The site on this YraN family protein poses a problem of mixed chemistry: a helical face carries nonpolar side chains among charged and polar ones, with loops on its flanks. A binder has to cover the greasy parts while finding partners for any polar groups it takes out of water.

Target: MRAAGALFEQRACAELQRAGLKLLDRNYTTRYGEIDLVMLDRDTVAFVEVRHRLTNSHGHAATTVTASKQRKLVQTAELWLATHPYYGNHPCRFDVVSYDGPVDRAEMAWWKQAFDAM

Starting design, a 94-residue minibinder: MEIKIGPDSLILKMKIKDVDGKEVDVEIEAIPFKGFTIIFAFVEDDGKLAPGTVFVYPIGSDTAKIRRYKFPEKYEPVVKKIEKIVKELKKASQ

Predicted structure:
Amino acid sequence: MRAAGALFEQRACAELQRAGLKLLDRNYTTRYGEIDLVMLDRDTVAFVEVRHRLTNSHGHAATTVTASKQRKLVQTAELWLATHPYYGNHPCRFDVVSYDGPVDRAEMAWWKQAFDAM
Amino acid sequence: MEIKIGPDSLILKMKIKDVDGKEVDVEIEAIPFKGFTIIFAFVEDDGKLAPGTVFVYPIGSDTAKIRRYKFPEKYEPVVKKIEKIVKELKKASQ
């Protein structure tokens, strides 16, 4: 069952809220791609991708985002901003939250600004 | 310059020289969105998205913002050419 992705998105949202971020949107989807969570971190809009890997705990591999994926994320984020003009002047960033290990004991890591496209 | 016209997009692909004469790949994509036009401009240098050089131009929306990313100085001639092209696309859409 691939339902573990939704579980980890819920966990990530809760952990980010405990860190003081506010949820603005989730599972935002366009023709270009999907953003799992859109969060407000003070004045910064954070576009968050949540990843789960059963056996991989490599930091670099957890945060690597290909140029093709980066382009899709930027396009998706900019469409979100175009429909939410209140946030149009806010700084933005792209984060990755990774979970490594089995579902019941996965290790979480939060990588702020995983790439510099914005 | 390569031009691709789809049912919901116009894509321009070209190579533009940076300050050192090195060619970088530029892709400009214009799409309709929510009653206005969004123009994406991406710069790829050696197969990687160049930091701070992605541009989005929401044309025809009073509430959507033009986003200009900060960019390394070496891309200044690339950015100037992109802006000229976007102005021409805006004129052609009127």

All structures and outcomes here are model predictions, with no experimental measurement behind them.

The binder lays a sheet of strands against the target surface around Arg71, Gln75, Glu78 and Ala82. Each candidate is built from the current lead and compared with it, beginning with the starting design. Replacements always refer to the binder.

The first candidate is F33L, at a phenylalanine that rests against the target's Leu79, Ala82 and Thr83. The result is a large predicted loss. Leucine only grazes target Leu79, and although binder Glu29 picks up a salt bridge to target Arg31, it gives up its hydrogen bond to target Gln75. Leucine probably lacks the reach and flat surface to span this patch.

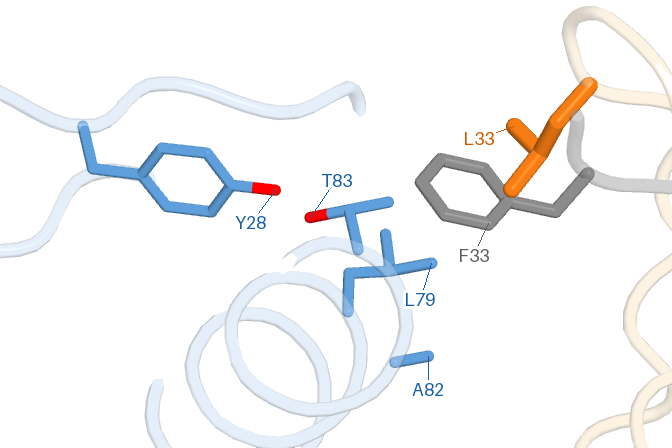
F33L beside target Tyr28, Leu79, Ala82 and Thr83, with the old side chain in gray, the new one in orange and target residues in blue. In every panel, a dashed line is a polar contact in that particular model; the text goes by what most predictions agree on, which may be fewer bonds.

F33H puts a different ring against the same patch. The calculation disfavors it, though less heavily than leucine. Histidine holds on to target Leu79 but not Ala82 or Thr83, which suggests that a smaller, more polar ring does only part of phenylalanine's job.

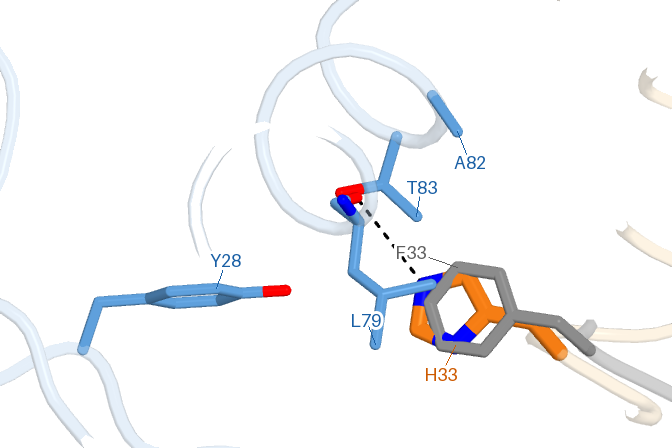
F33H with target Tyr28, Leu79, Ala82 and Thr83.

Next is I38T, where the isoleucine makes only glancing contact with target Leu79 and Ala82. It is strongly disfavored by the calculation. Threonine still brushes Leu79, but binder Phe33 leaves target Ala82 and binder Glu29 leaves target Tyr32, while new contacts form at target Thr30 and Arg31. The isoleucine may matter mainly as nonpolar support for its neighbors.

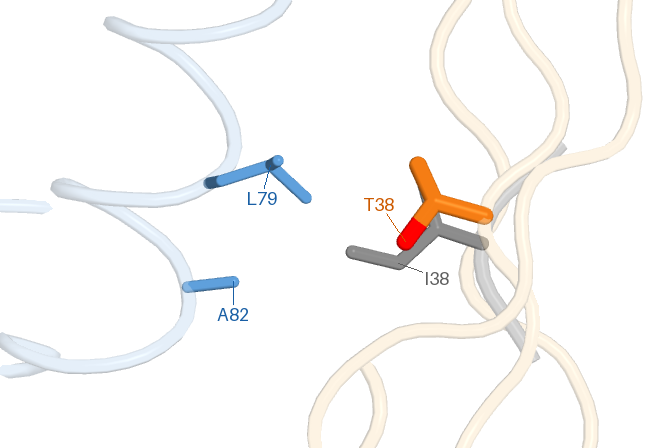
I38T near target Leu79 and Ala82.

R67L replaces an arginine that forms a salt bridge with target Glu78, lies against target Leu81 and hydrogen-bonds to the backbone of target Gly88. A predicted loss follows. Leucine finds no lasting contact with the target, presumably because it has neither the length nor the charged, hydrogen-bonding tip.

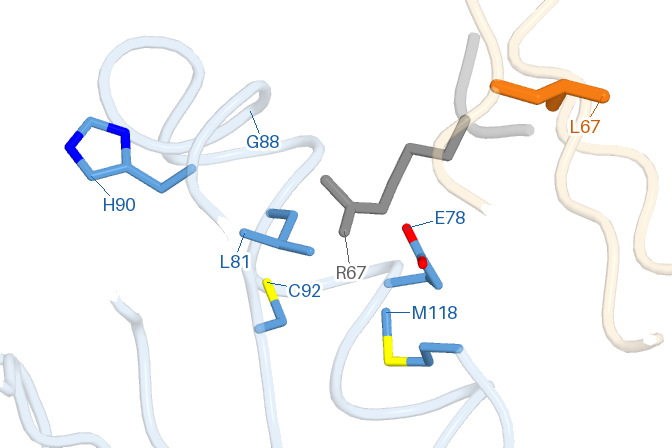
R67L among target Glu78, Leu81, Gly88, His90, Cys92 and Met118.

In V56P, the residue replaced is a strand valine touching target Glu78. This candidate is disfavored in the model. Proline keeps that contact, while binder Phe33 loses target Ala82 and binder Ile31 gains target Arg31. Proline has no backbone NH and fits poorly within a sheet, so a distorted strand is a plausible cause.

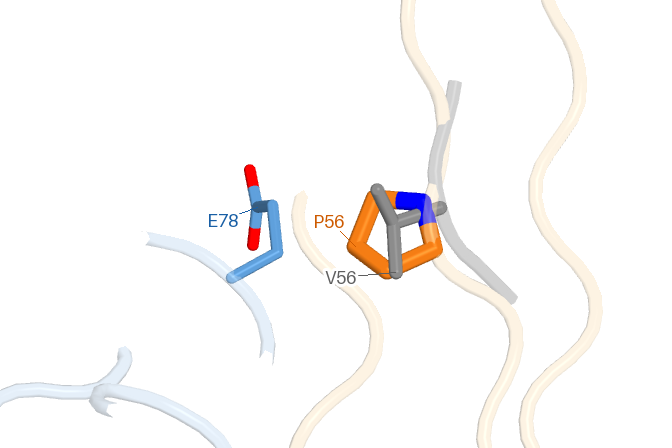
V56P next to target Glu78.

F40A acts on the middle of the interface, where the phenylalanine meets target Tyr32, Gln75, Glu78 and Leu79. The predicted loss is large, and the binder can no longer be placed on the target with confidence. Cutting the ring back to a methyl group probably leaves a hollow between the target's helix and its Tyr32 loop.

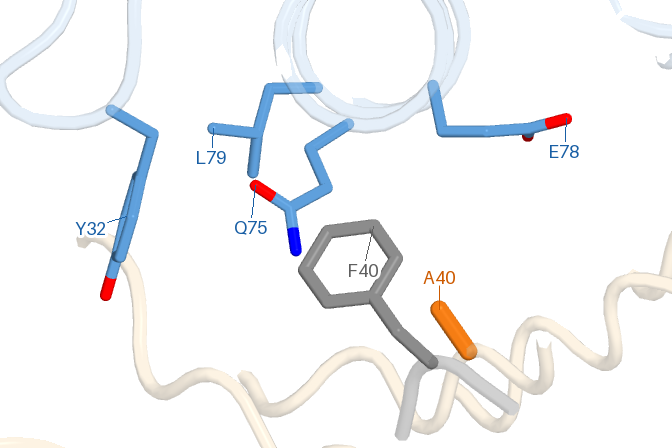
F40A with target Tyr32, Gln75, Glu78 and Leu79.

L49Q changes a leucine that leans on target Gln70. The calculation counts it as a loss. Glutamine merely skims the target's Ala67, Gln70 and Arg71. Although two of those are polar, what they seem to offer this position is the hydrocarbon part of their side chains, which would suit a nonpolar partner.

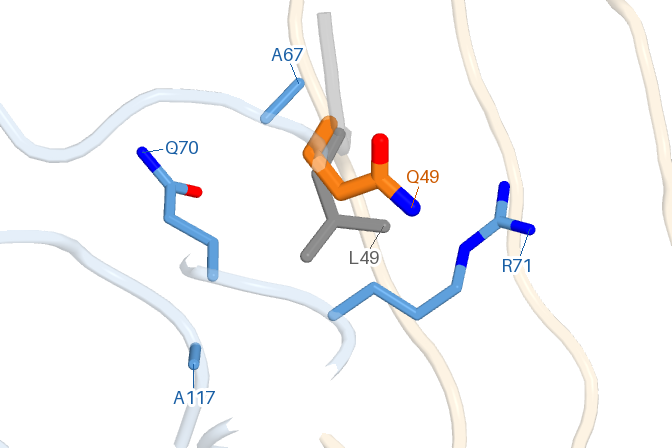
L49Q alongside target Ala67, Gln70, Arg71 and Ala117.

With F42V, the change falls on a ring lying across target Arg71, Val74 and Gln75. The model disfavors it heavily. Valine hardly reaches Arg71, and binder Phe33 again loses target Ala82. Valine is a good strand residue, but it appears too short to fill the space between sheet and helix.

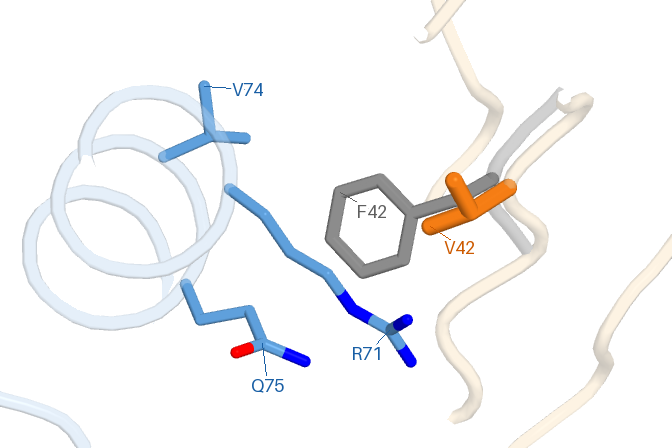
F42V facing target Arg71, Val74 and Gln75.

F40V+R67K alters both the central ring, which touches target Tyr32, Gln75, Glu78 and Leu79, and the arginine that engages target Glu78, Leu81 and Gly88. Together they give a large predicted loss. No reliable arrangement of the complex emerges, so there are no new contacts to read. The resemblance to F40A points toward the missing ring, but the lysine's share cannot be separated out.

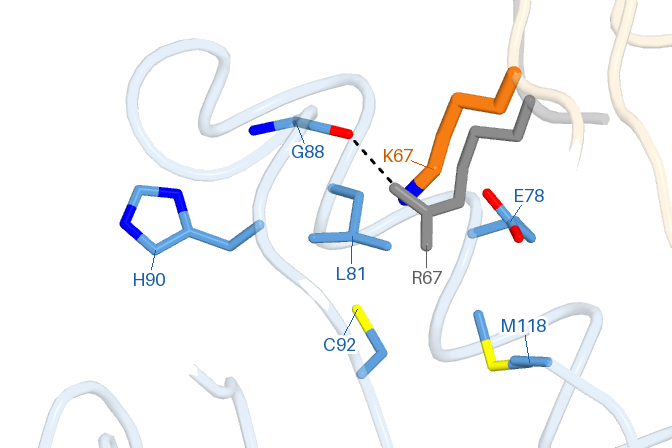
The R67K replacement with target Glu78, Leu81, Gly88, His90, Cys92 and Met118.

P51A exchanges a strand proline that sits against target Asp116. It brings a predicted gain and becomes the current lead, so subsequent candidates carry it. Alanine itself has no stable target contact. Elsewhere, binder Leu49 reaches target Ala67, binder Val54 meets target Glu78, and binder Lys65 hydrogen-bonds to target Asn89. Some packing disappears too, including that of binder Phe40 on target Leu79 and binder Arg67 on target Leu81. This trade does not clearly explain the gain; removing proline may let the strand settle into a better shape.

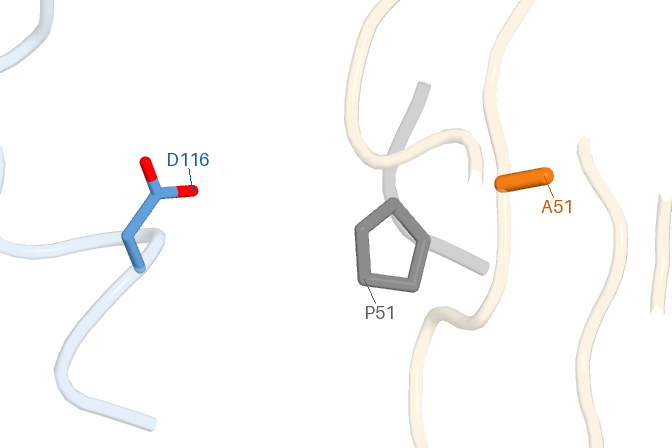
P51A beside target Asp116.

K48E reverses the charge of a lysine that just brushes target Ala67. The prediction is essentially unchanged, and the current lead keeps its lysine. Glutamate makes the same faint contact, so charge seems to matter little at this peripheral spot.

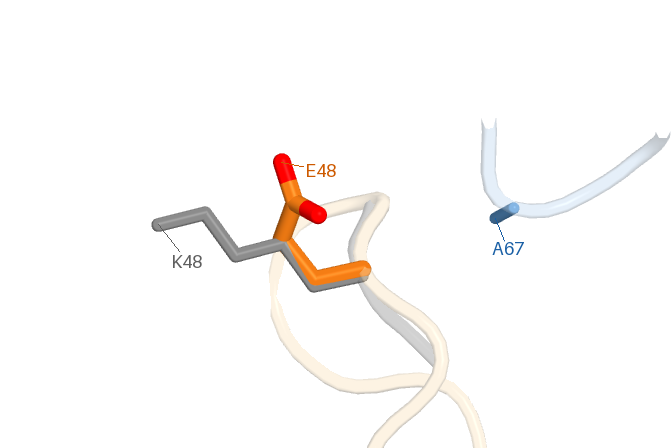
K48E near target Ala67.

The next candidate is F40Y+R67K. In the current lead, Phe40 contacts target Tyr32 and Gln75, while Arg67 pairs with target Glu78 and hydrogen-bonds to the target backbone at Gly88 and His90. The calculation disfavors the pair. Tyrosine keeps the ring's contacts and adds packing on Glu78 and a hydrogen bond to the Gln75 backbone. Lysine keeps the salt bridge but drops the backbone bonds, and binder Phe36 comes off target Ala82. Losing arginine's multiple hydrogen-bond donors could be the cost, though the added hydroxyl might also be hard to accommodate.

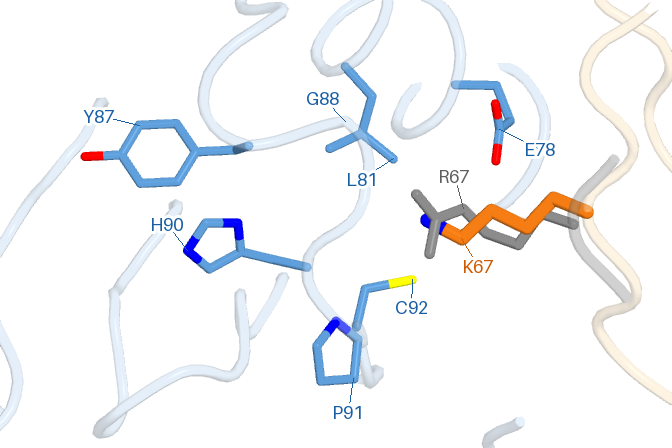
The R67K replacement amid target Glu78, Leu81, Tyr87, Gly88, His90, Pro91 and Cys92.

E29F+F42L replaces a glutamate hydrogen-bonded to target Tyr32 and Gln75, along with the ring that covers target Arg71, Val74 and Gln75. A large loss is predicted. The new Phe29 touches Gln75 without those hydrogen bonds, Leu42 retains only Arg71, and binder Phe40 loses target Tyr32. Both the missing polar partner and the smaller side chain at 42 could contribute.

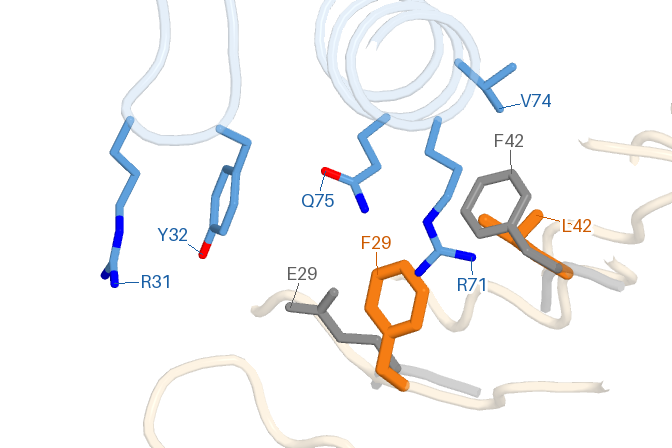
E29F+F42L with target Arg31, Tyr32, Arg71, Val74 and Gln75.

F36M+L49F involves a phenylalanine resting on target Ala82 and a leucine that now touches target Ala67 and Gln70. This candidate is favored by the calculation, and both replacements join P51A in the current lead. Met36 preserves the Ala82 contact, while Phe49 spreads over target Ala67, Gln70, Arg71 and Val74. The wider coverage by the ring is an appealing explanation, but neither replacement is tested alone, so the gain belongs to the pair.

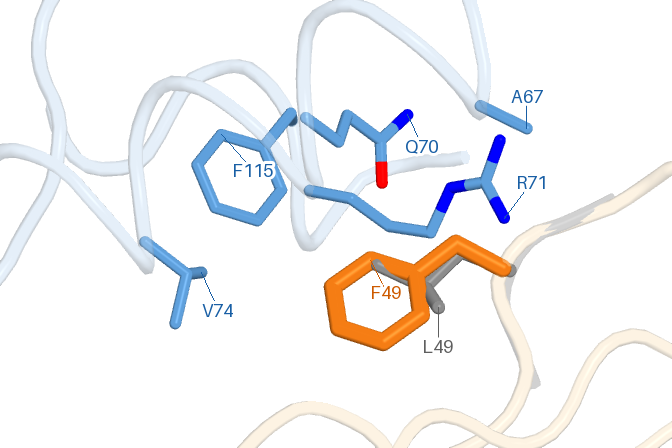
The L49F replacement with target Ala67, Gln70, Arg71, Val74 and Phe115.

D8E lengthens a loop aspartate in marginal contact with target Arg31. The calculation is about neutral on it, and the current lead stands. Glutamate engages Arg31 no more closely, and binder Lys70 loses a hydrogen bond to the backbone of target Phe115. The extra methylene apparently offers little here.

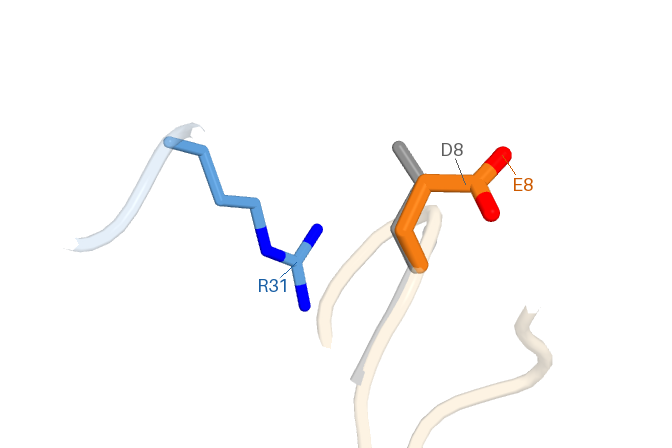
D8E close to target Arg31.

E29D+E44R changes two glutamates. Binder Glu29 now has a salt bridge to target Arg31 as well as its bonds to target Tyr32 and Gln75, whereas binder Glu44 only skirts target Ala67 and Arg71. The outcome is a predicted loss. Asp29 keeps just the Gln75 bond, and Arg44 puts a positive charge near Arg71. Shorter reach and charge repulsion are both reasonable suspects, and this candidate cannot tell them apart.

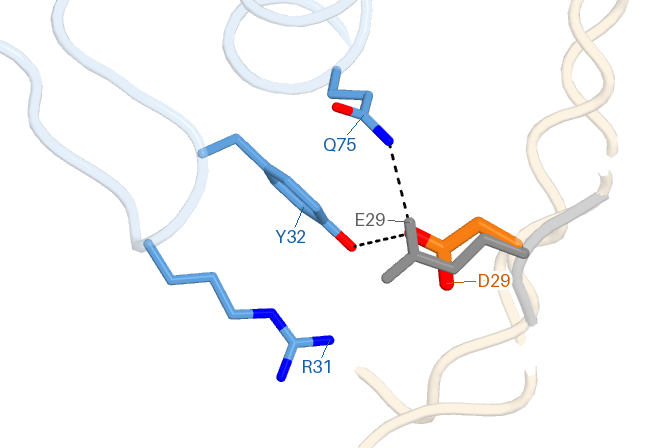
The E29D replacement beside target Arg31, Tyr32 and Gln75.

F49M+R67E swaps out the ring spanning target Ala67, Gln70, Arg71 and Val74, together with the arginine tied to target Glu78, Gly88 and His90. The calculation strongly disfavors it and yields no trustworthy placement of the binder. A glutamate facing Glu78 and backbone carbonyls would be expected to repel them, although losing the ring at 49 may add to the damage.

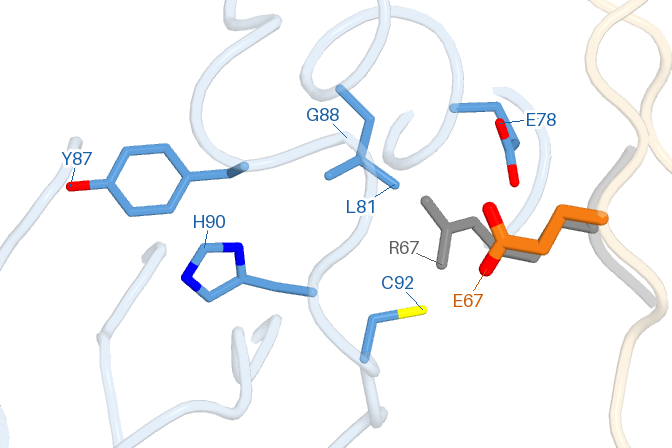
R67E, laid onto the earlier design's pose, with target Glu78, Leu81, Tyr87, Gly88, His90 and Cys92.

The best design overall is therefore F36M+L49F+P51A, a large predicted gain over the start, with a confidently modelled interface.

Its sequence: MEIKIGPDSLILKMKIKDVDGKEVDVEIEAIPFKGMTIIFAFVEDDGKFAAGTVFVYPIGSDTAKIRRYKFPEKYEPVVKKIEKIVKELKKASQ

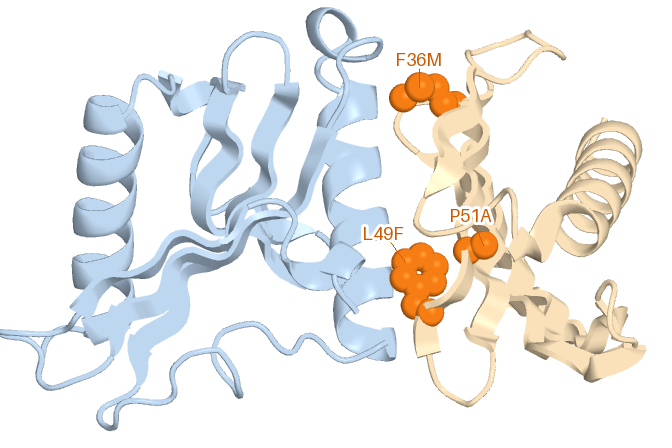
The whole final complex, with the target in pale blue, the binder in pale orange and the side chains that differ from the start as orange spheres.

What the predictions favor against this target is a row of broad nonpolar side chains along its helix. Binder Phe33 covers target Leu79, Ala82 and Thr83, binder Phe40 bridges target Tyr32 and Gln75, and binder Phe42 lies over target Arg71, Val74 and Gln75. Every candidate that shrinks one of these rings is disfavored. Phenylalanine at binder position 49 extends the row toward target Ala67 and Gln70, and is favored in combination with methionine at 36.

Around that row, the favored designs keep long, charged side chains matched to the target's polar groups. Binder Arg67 serves both target Glu78 and the nearby loop backbone, with binder Tyr69 also hydrogen-bonding to Glu78. Binder Glu29 reaches target Arg31, Tyr32 and Gln75, though the evidence for keeping it comes only from paired replacements.

The predictions argue against proline at binder strand positions 51 and 56, polar substitutes at 38 and 49, and probably like charges opposite target Arg71 or Glu78. Peripheral binder positions 8 and 48 tolerate the replacements tried, but light contact alone does not make a position free to change: binder Ile38 hardly meets the target, yet the calculation strongly prefers it to threonine.